The target was a glycolipid transfer protein domain-containing protein from flowering plants (Mesangiospermae), possibly a single domain of it. Its site was mostly helical, mixing hydrophobic patches with charged side chains.

Target sequence: MADGEKPLREIADAFRDLAATVASQTLDIQVAPFSHACSLVSPLFGCLGMAFKFAELDYVAKVNNLIDASKSIVTLQALLDRDIEQNSVRKAGSHSRNLLKVKRGLDMVRVLFEQILASENK

Starting design, a 64-residue minibinder with three helices: MSRRERALRNLGLREAQLAEAARKLRKKARKIKNRKSLRKAARHGIRPAVKALYFPPDDSFLDN

The two are predicted to dock like this:
Amino acid sequence: MADGEKPLREIADAFRDLAATVASQTLDIQVAPFSHACSLVSPLFGCLGMAFKFAELDYVAKVNNLIDASKSIVTLQALLDRDIEQNSVRKAGSHSRNLLKVKRGLDMVRVLFEQILASENK
Amino acid sequence: MSRRERALRNLGLREAQLAEAARKLRKKARKIKNRKSLRKAARHGIRPAVKALYFPPDDSFLDN
């Protein structure tokens, strides 16, 4: 991983652009730009050590599944609708579970960043 | 209950686990302490995106 500054800026820019798209439209996040932004976060999981190694591998695998899905499904709603139509929302490996796992991984990284910011204020 | 405590509960993480992970991340990425970049990534990037990820279907089954 680089010095930490450039990757953080790339992450911030990608997710800011994604959030701005959501704010300007009614609801539809596109899978391709979302999954790309998520892949920028993957190297940060590698910094967390062996206690989080399974979380890292799981996150990376789920992001790759979303990237693969983005080749044929345009929006997150369409992705979830596909699972609903196939009655697979709860099924292991489904788009819905992949997306939820990625969401939880992103939120963990956010919480870690907040912890670092808080601890520097001692 | 604070936003932080709620997030830890939802993630199944204890305070000690979070503190240890944050220490490791900081050690390995020696320049990550740039507060401007961290704040942008967390508050202006990831947080809005995570908030925008709404699951209208019931997702409680993943809590088990």

All structures and outcomes here, including every statement about binding, were computed rather than measured.

Each mutant was compared with the parent sequence, meaning the best design up to that point. Substituted residues always belong to the binder, and the residues they touched belong to the target.

The first mutant was Leu11Ile+Lys40Trp. Leu11, in helix 1, had packed against Arg104 and Met108, while Lys40, in helix 3, had grazed Ala12. The pair was far inferior by the score, and no reliable binding mode emerged. Isoleucine branches close to the backbone and tryptophan is bulky, so either might have disturbed the fit.

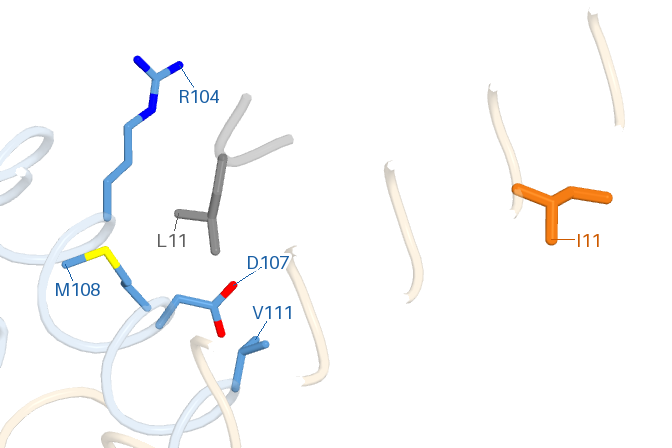
Leu11Ile is overlaid on the parent's pose near target Arg104 and Met108, with the old side chain gray, the new one orange and target residues blue. Each close-up shows one of several predicted models, with close polar atoms joined by dashes; a bond that most other predictions lack is treated as absent in the text.

Gln17Leu+Ala42Val changed a helix 2 glutamine that brushed Phe52 and a helix 3 alanine that rested on Phe113. By the score it was inferior, and its placement was uncertain. Valine may have crowded a spot suited to alanine, though Leu17 could also have been responsible.

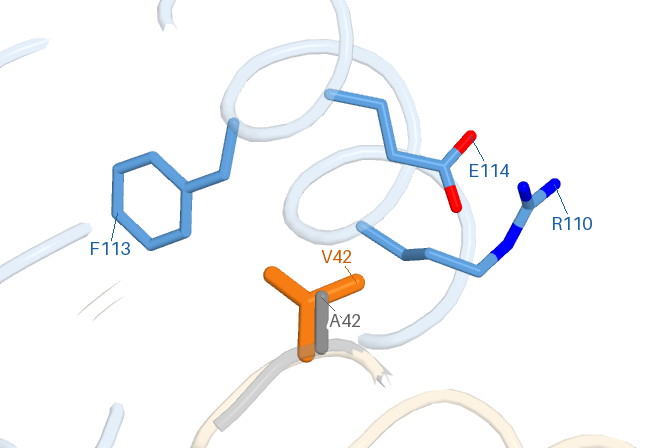
Ala42Val is shown with target Arg110, Phe113 and Glu114.

In Arg26Lys+Arg39Val+Asp59Leu, the old Arg26 of helix 2 had lain against Glu120, Arg39 of helix 3 had skimmed Leu117, and Asp59 in the tail had hardly reached Leu100. This mutant was far superior by the score and became the parent sequence. Lys26 hydrogen-bonded to Ser119, Val39 packed on Phe113 and Leu117 as binder Leu38 left them, and Leu59 met Val89 and Ser96. Replacing charges with hydrocarbon beside nonpolar patches plausibly helped, but no substitution was tested alone.

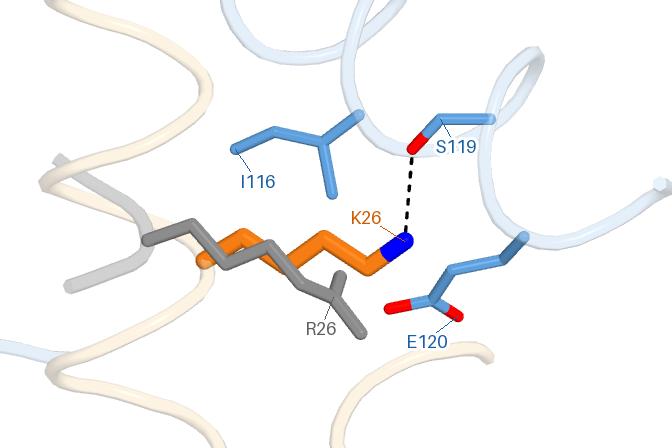
Arg26Lys is shown with target Ile116, Ser119 and Glu120.

Lys26Arg+Val39Arg+Arg43Ala restored two arginines at the positions touching Ser119, Phe113 and Leu117. It also shortened Arg43 in helix 3, which had lain along Arg110 and Phe113 and formed a salt bridge with Glu114. The score ranked it far inferior, with no dependable pose. Hydrophobic cover and a charge pair were probably lost together.

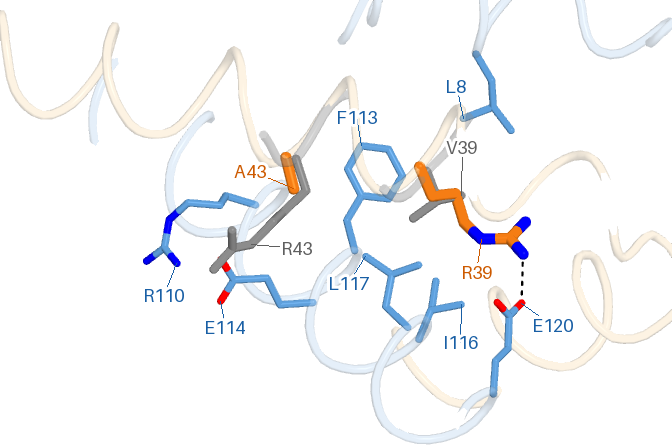
Val39Arg and Arg43Ala are shown with target Phe113, Glu114 and Leu117.

Arg4Phe+Asn10Arg altered helix 1, where Arg4 had touched Val111 and hydrogen-bonded to Gln115, and Asn10 had sat against Arg104. The result was far inferior by the score and could not be placed reliably. Phenylalanine cannot supply that hydrogen bond, and the new arginine may have been repelled by target Arg104.

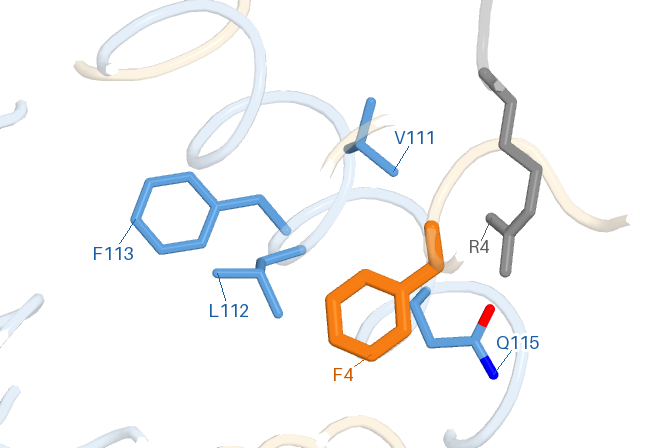
Arg4Phe is overlaid on the parent's pose near target Val111 and Gln115.

Arg4Phe+Leu53Phe paired the same substitution with one just after helix 3, where Leu53 had nestled among Phe34, Leu99 and Lys103. It scored as far inferior. Phe4 touched Val111 and Gln115 without the hydrogen bond, while Phe53 kept the leucine's partners and added Leu76. The extra contact evidently did not offset the costs, which may have included crowding.

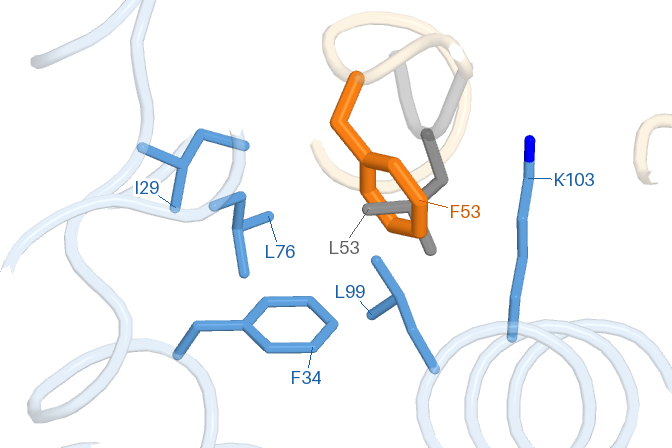
Leu53Phe is shown with target Phe34, Leu76, Leu99 and Lys103.

Arg4Phe+Asn10Gln+Lys36Asn replaced the binder's partners for Gln115 and Arg104, along with a helix 3 lysine hydrogen-bonded to Asn121. By the score, this was far inferior. Phe4 retained only Val111, Gln10 scarcely reached Arg104, and Asn36 shifted to Leu117 and a hydrogen bond with Glu120. A looser hold by helix 1 was one possible cause.

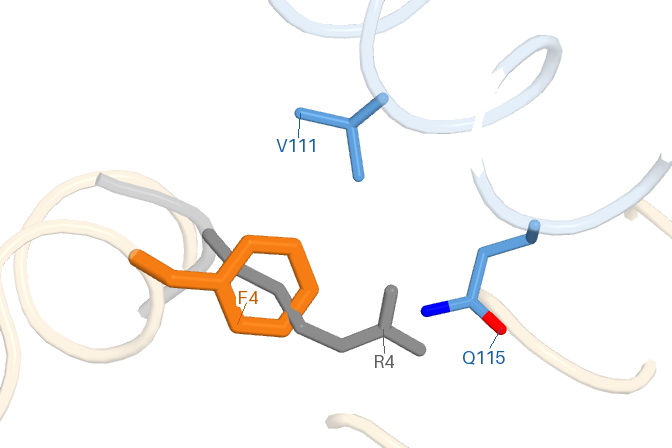
Arg4Phe is shown with target Val111 and Gln115.

Val39Arg+Leu53Phe+Phe55Ser involved the valine covering Phe113 and Leu117, the leucine beside Phe34, and a tail phenylalanine lying on Leu99, Leu100 and Lys103. The mutant was far inferior by the score, and it docked differently. Arg39 had no lasting partner, Phe53 moved toward Lys101 and Met108, and Ser55 made a backbone hydrogen bond to Arg104. Changing several hydrophobic anchors at once likely undermined the original arrangement.

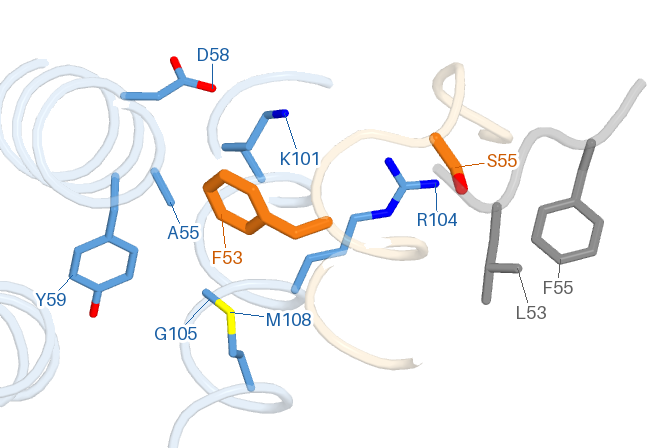
Leu53Phe and Phe55Ser are shown near target Lys101, Arg104 and Met108, with the old binder overlaid on the new pose.

Ile32Ser+Leu53Phe changed the loop between helices 2 and 3, where Ile32 had covered Met1, Gly4 and Glu5, as well as the leucine against Phe34 and Leu99. The score judged it far inferior, and its pose was unresolved. Serine offers little packing surface, and phenylalanine may have been too large for the leucine's place.

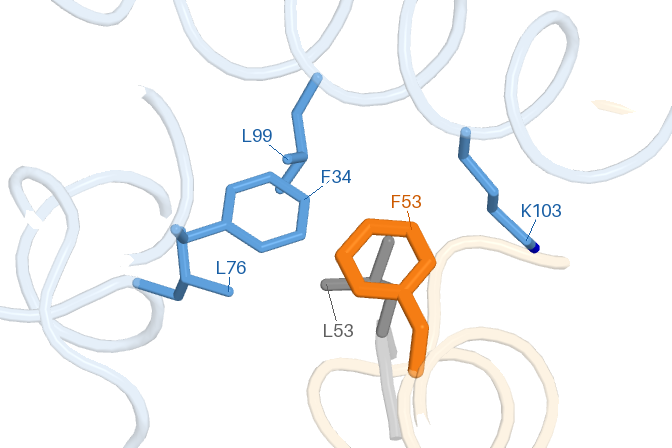
Leu53Phe is shown with target Phe34, Leu76 and Leu99.

In Leu8Val+Gly45Val+Phe55Ser, Leu8 of helix 1 had rested on Met108, Gly45 of helix 3 had passed lightly over Phe15, Arg16 and Ala19, and Phe55 had covered Leu99 and Leu100. This combination proved far inferior by the score, with no trustworthy pose. It shrank two hydrophobic side chains and added bulk where helix 3 may have had little room.

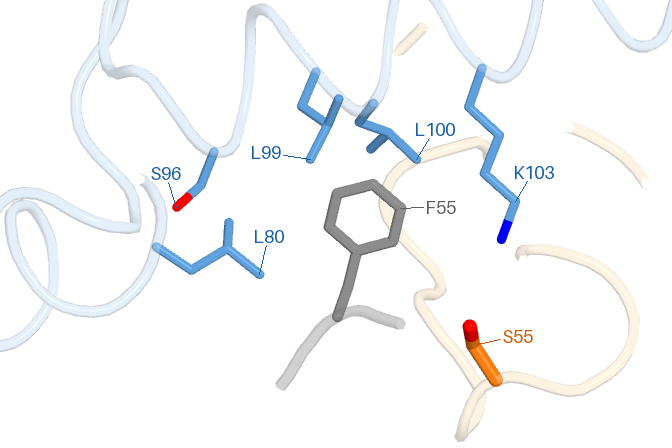
Phe55Ser is overlaid on the parent's pose near target Leu99, Leu100 and Lys103.

Arg4Phe+Asp58Val removed the arginine bonded to Gln115 and a tail aspartate that touched Val89 and made a backbone hydrogen bond to Arg90. It came out far inferior by the score and lacked a convincing binding mode. Every mutant carrying Phe4 had now fared badly, suggesting that the arginine mattered, although it was never replaced alone.

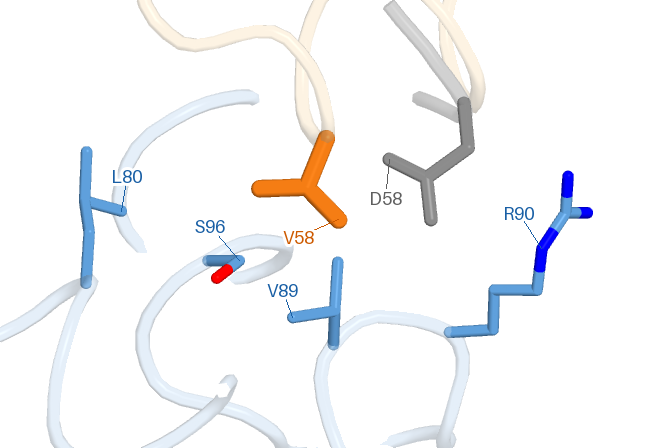
Asp58Val is overlaid on the parent's pose near target Val89 and Arg90.

Leu11Trp+Ala22Met+Val39Arg enlarged the residues lying on Met108, on Gln115 (from helix 2), and on Phe113 and Leu117. The score placed it far inferior. Trp11 reached Phe45, Ala55 and Gly105 and hydrogen-bonded to the Arg104 backbone, Met22 added Ile116, and Arg39 kept only Leu117. Binder Leu8, Leu18 and Leu25 each lost a contact, so the larger side chains may have displaced useful packing.

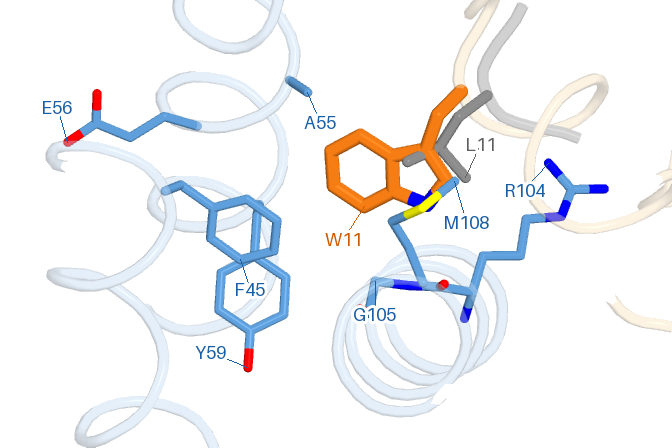
Leu11Trp is shown with target Phe45, Ala55, Arg104 and Met108.

Arg3Tyr+Asp63Gln changed both ends of the binder. Arg3, in helix 1, had stood near the like-charged Arg110, and Asp63 had lacked a steady partner. The mutant was superior by the score and became the parent sequence. Tyr3 hydrogen-bonded to Asp107 and Arg110 and packed against both and Val111, while Gln63 made a backbone hydrogen bond to Lys103. A neutral ring with a hydroxyl probably suited this mixed patch better than a positive charge, though Gln63 may have contributed.

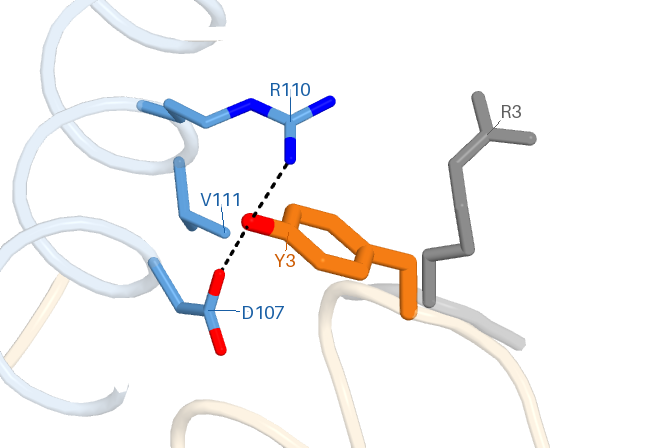
Arg3Tyr is shown with target Asp107, Arg110 and Val111.

Tyr3Lys+Pro48Tyr+Leu62Asp replaced that tyrosine, a helix 3 proline on Ala19, and a tail leucine that touched Leu100 and bonded through its backbone to Arg104. By the score it was far inferior. Tyr48 still met Ala19, but neither Lys3 nor Asp62 held a contact. Their charges likely made poor replacements for ring and hydrocarbon packing.

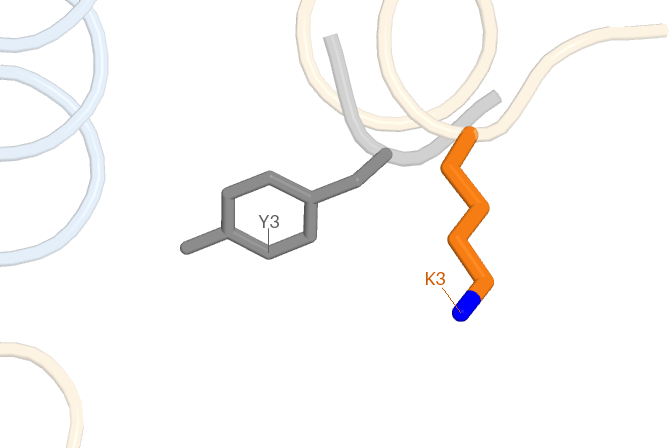
Tyr3Lys is shown with the old binder overlaid on the new pose and no target residue near enough to draw.

Tyr3Asp+Gln63Asp put acids in place of the tyrosine at Asp107 and Arg110 and the glutamine at Lys103. This proved far inferior by the score. Asp3 only grazed its neighbours, although Asp63 formed a salt bridge with Lys103. Since the earlier parent had also carried Asp63, suspicion fell mainly on position 3, where aspartate was short and faced another acid.

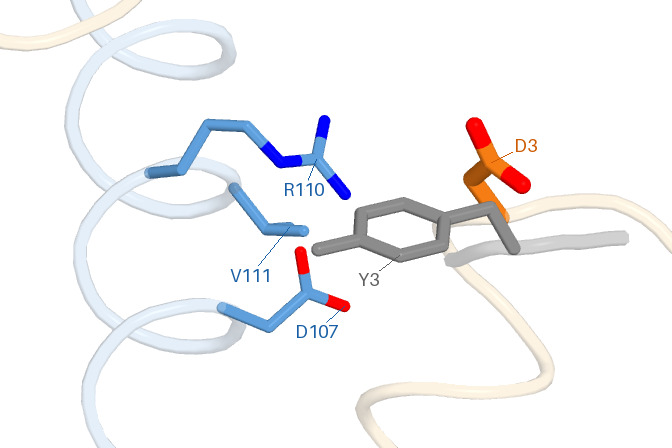
Tyr3Asp is shown with target Asp107, Arg110 and Val111.

Tyr3Arg+Asn10Ser exchanged the ring spanning Asp107, Arg110 and Val111 and shortened the asparagine against Arg104. The score rated it far inferior. Arg3 found no stable partner, Ser10 made a backbone hydrogen bond to Arg104, and binder Ala7 and Leu8 lost contacts. Neither sign of charge had reproduced the tyrosine's interactions, perhaps because this patch carried both.

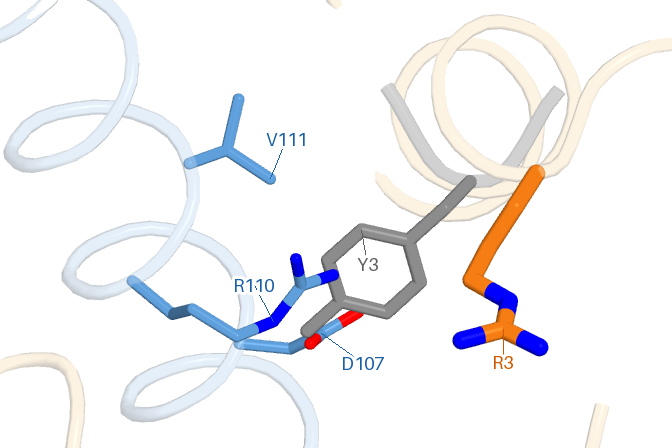
Tyr3Arg is shown with target Asp107, Arg110 and Val111.

Ala22Leu+Arg43Met+Tyr54Asp changed the alanine on Gln115, the arginine paired with Glu114, and a tail tyrosine that brushed Leu80. It was far inferior by the score. Leu22 added Leu112 and Ile116, Asp54 paired with Lys103, and Met43 kept the packing on Phe113, Glu114 and Leu117 without the salt bridge. Binder Tyr3 also lost Asp107 and Val111, and these losses may have outweighed the gains.

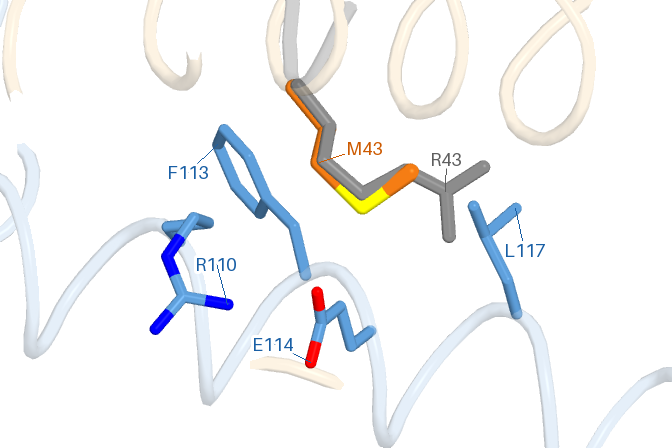
Arg43Met is shown with target Phe113, Glu114 and Leu117.

In Ile32Gln+Ala42Leu+Leu59Asp, the isoleucine had touched Gly4 and Glu5, the alanine Ala12 and Phe113, and the leucine Val89, Ser96 and Arg97. The outcome by the score was far inferior, with no secure placement. Two hydrophobic residues became polar, and leucine, like valine before it, may have overfilled position 42.

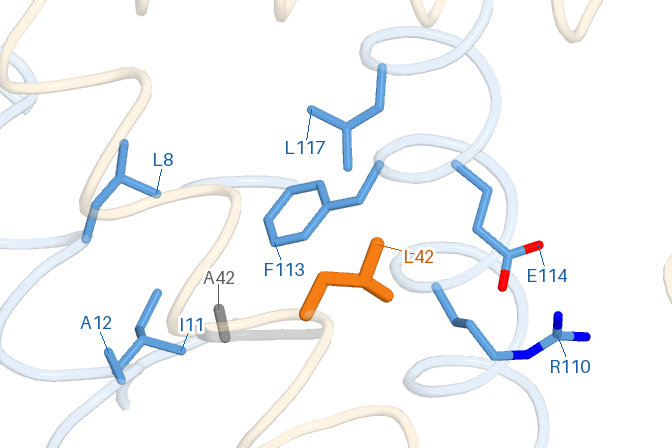
Ala42Leu is shown with target Ala12, Phe113 and Leu117.

Lys24Arg+Phe55Ser altered a helix 2 lysine beside Gly49 and the ring on Leu99, Leu100 and Lys103. The score found it far inferior. Arg24 kept Gly49 and added Leu48, whereas Ser55 made no lasting contact, and binder Leu53 and Pro56 each lost a partner. Because the substitution at 24 was conservative, losing the ring was the likelier cause.

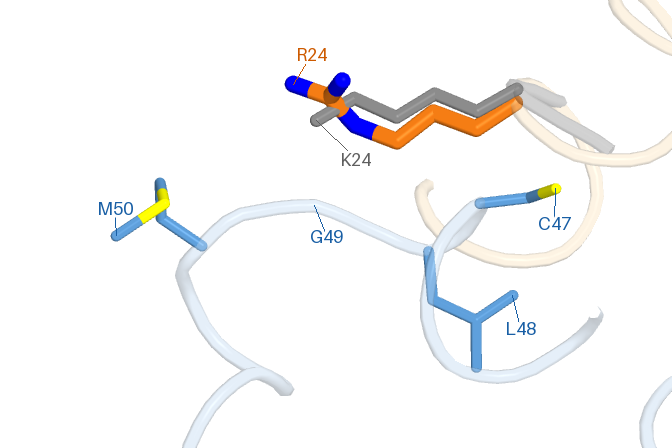
Lys24Arg is shown with target Cys47, Leu48 and Gly49.

The best design overall carried Arg3Tyr+Arg26Lys+Arg39Val+Asp59Leu+Asp63Gln. It was far superior to the start by the score, and its interface was confidently predicted.

Final sequence: MSYRERALRNLGLREAQLAEAARKLKKKARKIKNRKSLVKAARHGIRPAVKALYFPPDLSFLQN

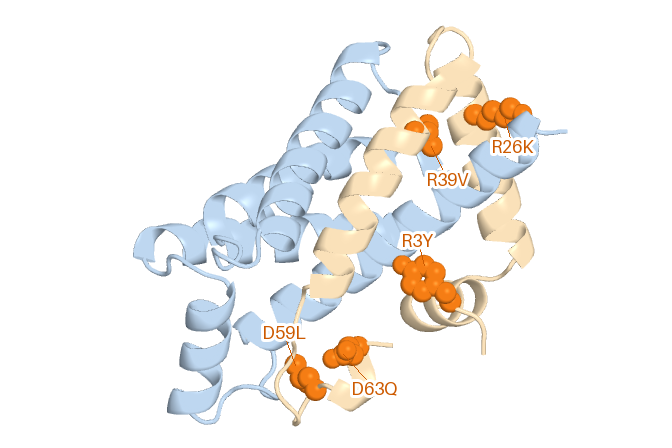
The final complex is shown with the target pale blue, the binder pale orange and the side chains that differ from the start as orange spheres.

Since substitutions always came in groups, the lessons for single positions remain inferences. The predictions favored well-fitted hydrophobic side chains on the target's nonpolar patches: binder Val39 on Phe113 and Leu117, Leu53 and Phe55 around Phe34, Leu99 and Leu100, Leu59 by Val89, and Leu8 and Leu11 on Met108. Binder Leu18 and Leu25, never varied, covered target Leu112 and Leu48.

Among polar contacts, they favored binder Tyr3 across Asp107 and Arg110, Arg4 at Gln115, and Arg43 at Glu114. They leaned against a charge at binder positions 3 or 39, phenylalanine at 4 or 53, polar residues at 32 or 55, and anything larger than alanine at 22 or 42. Added bulk or a new salt bridge did not rescue predicted binding when established contacts were given up.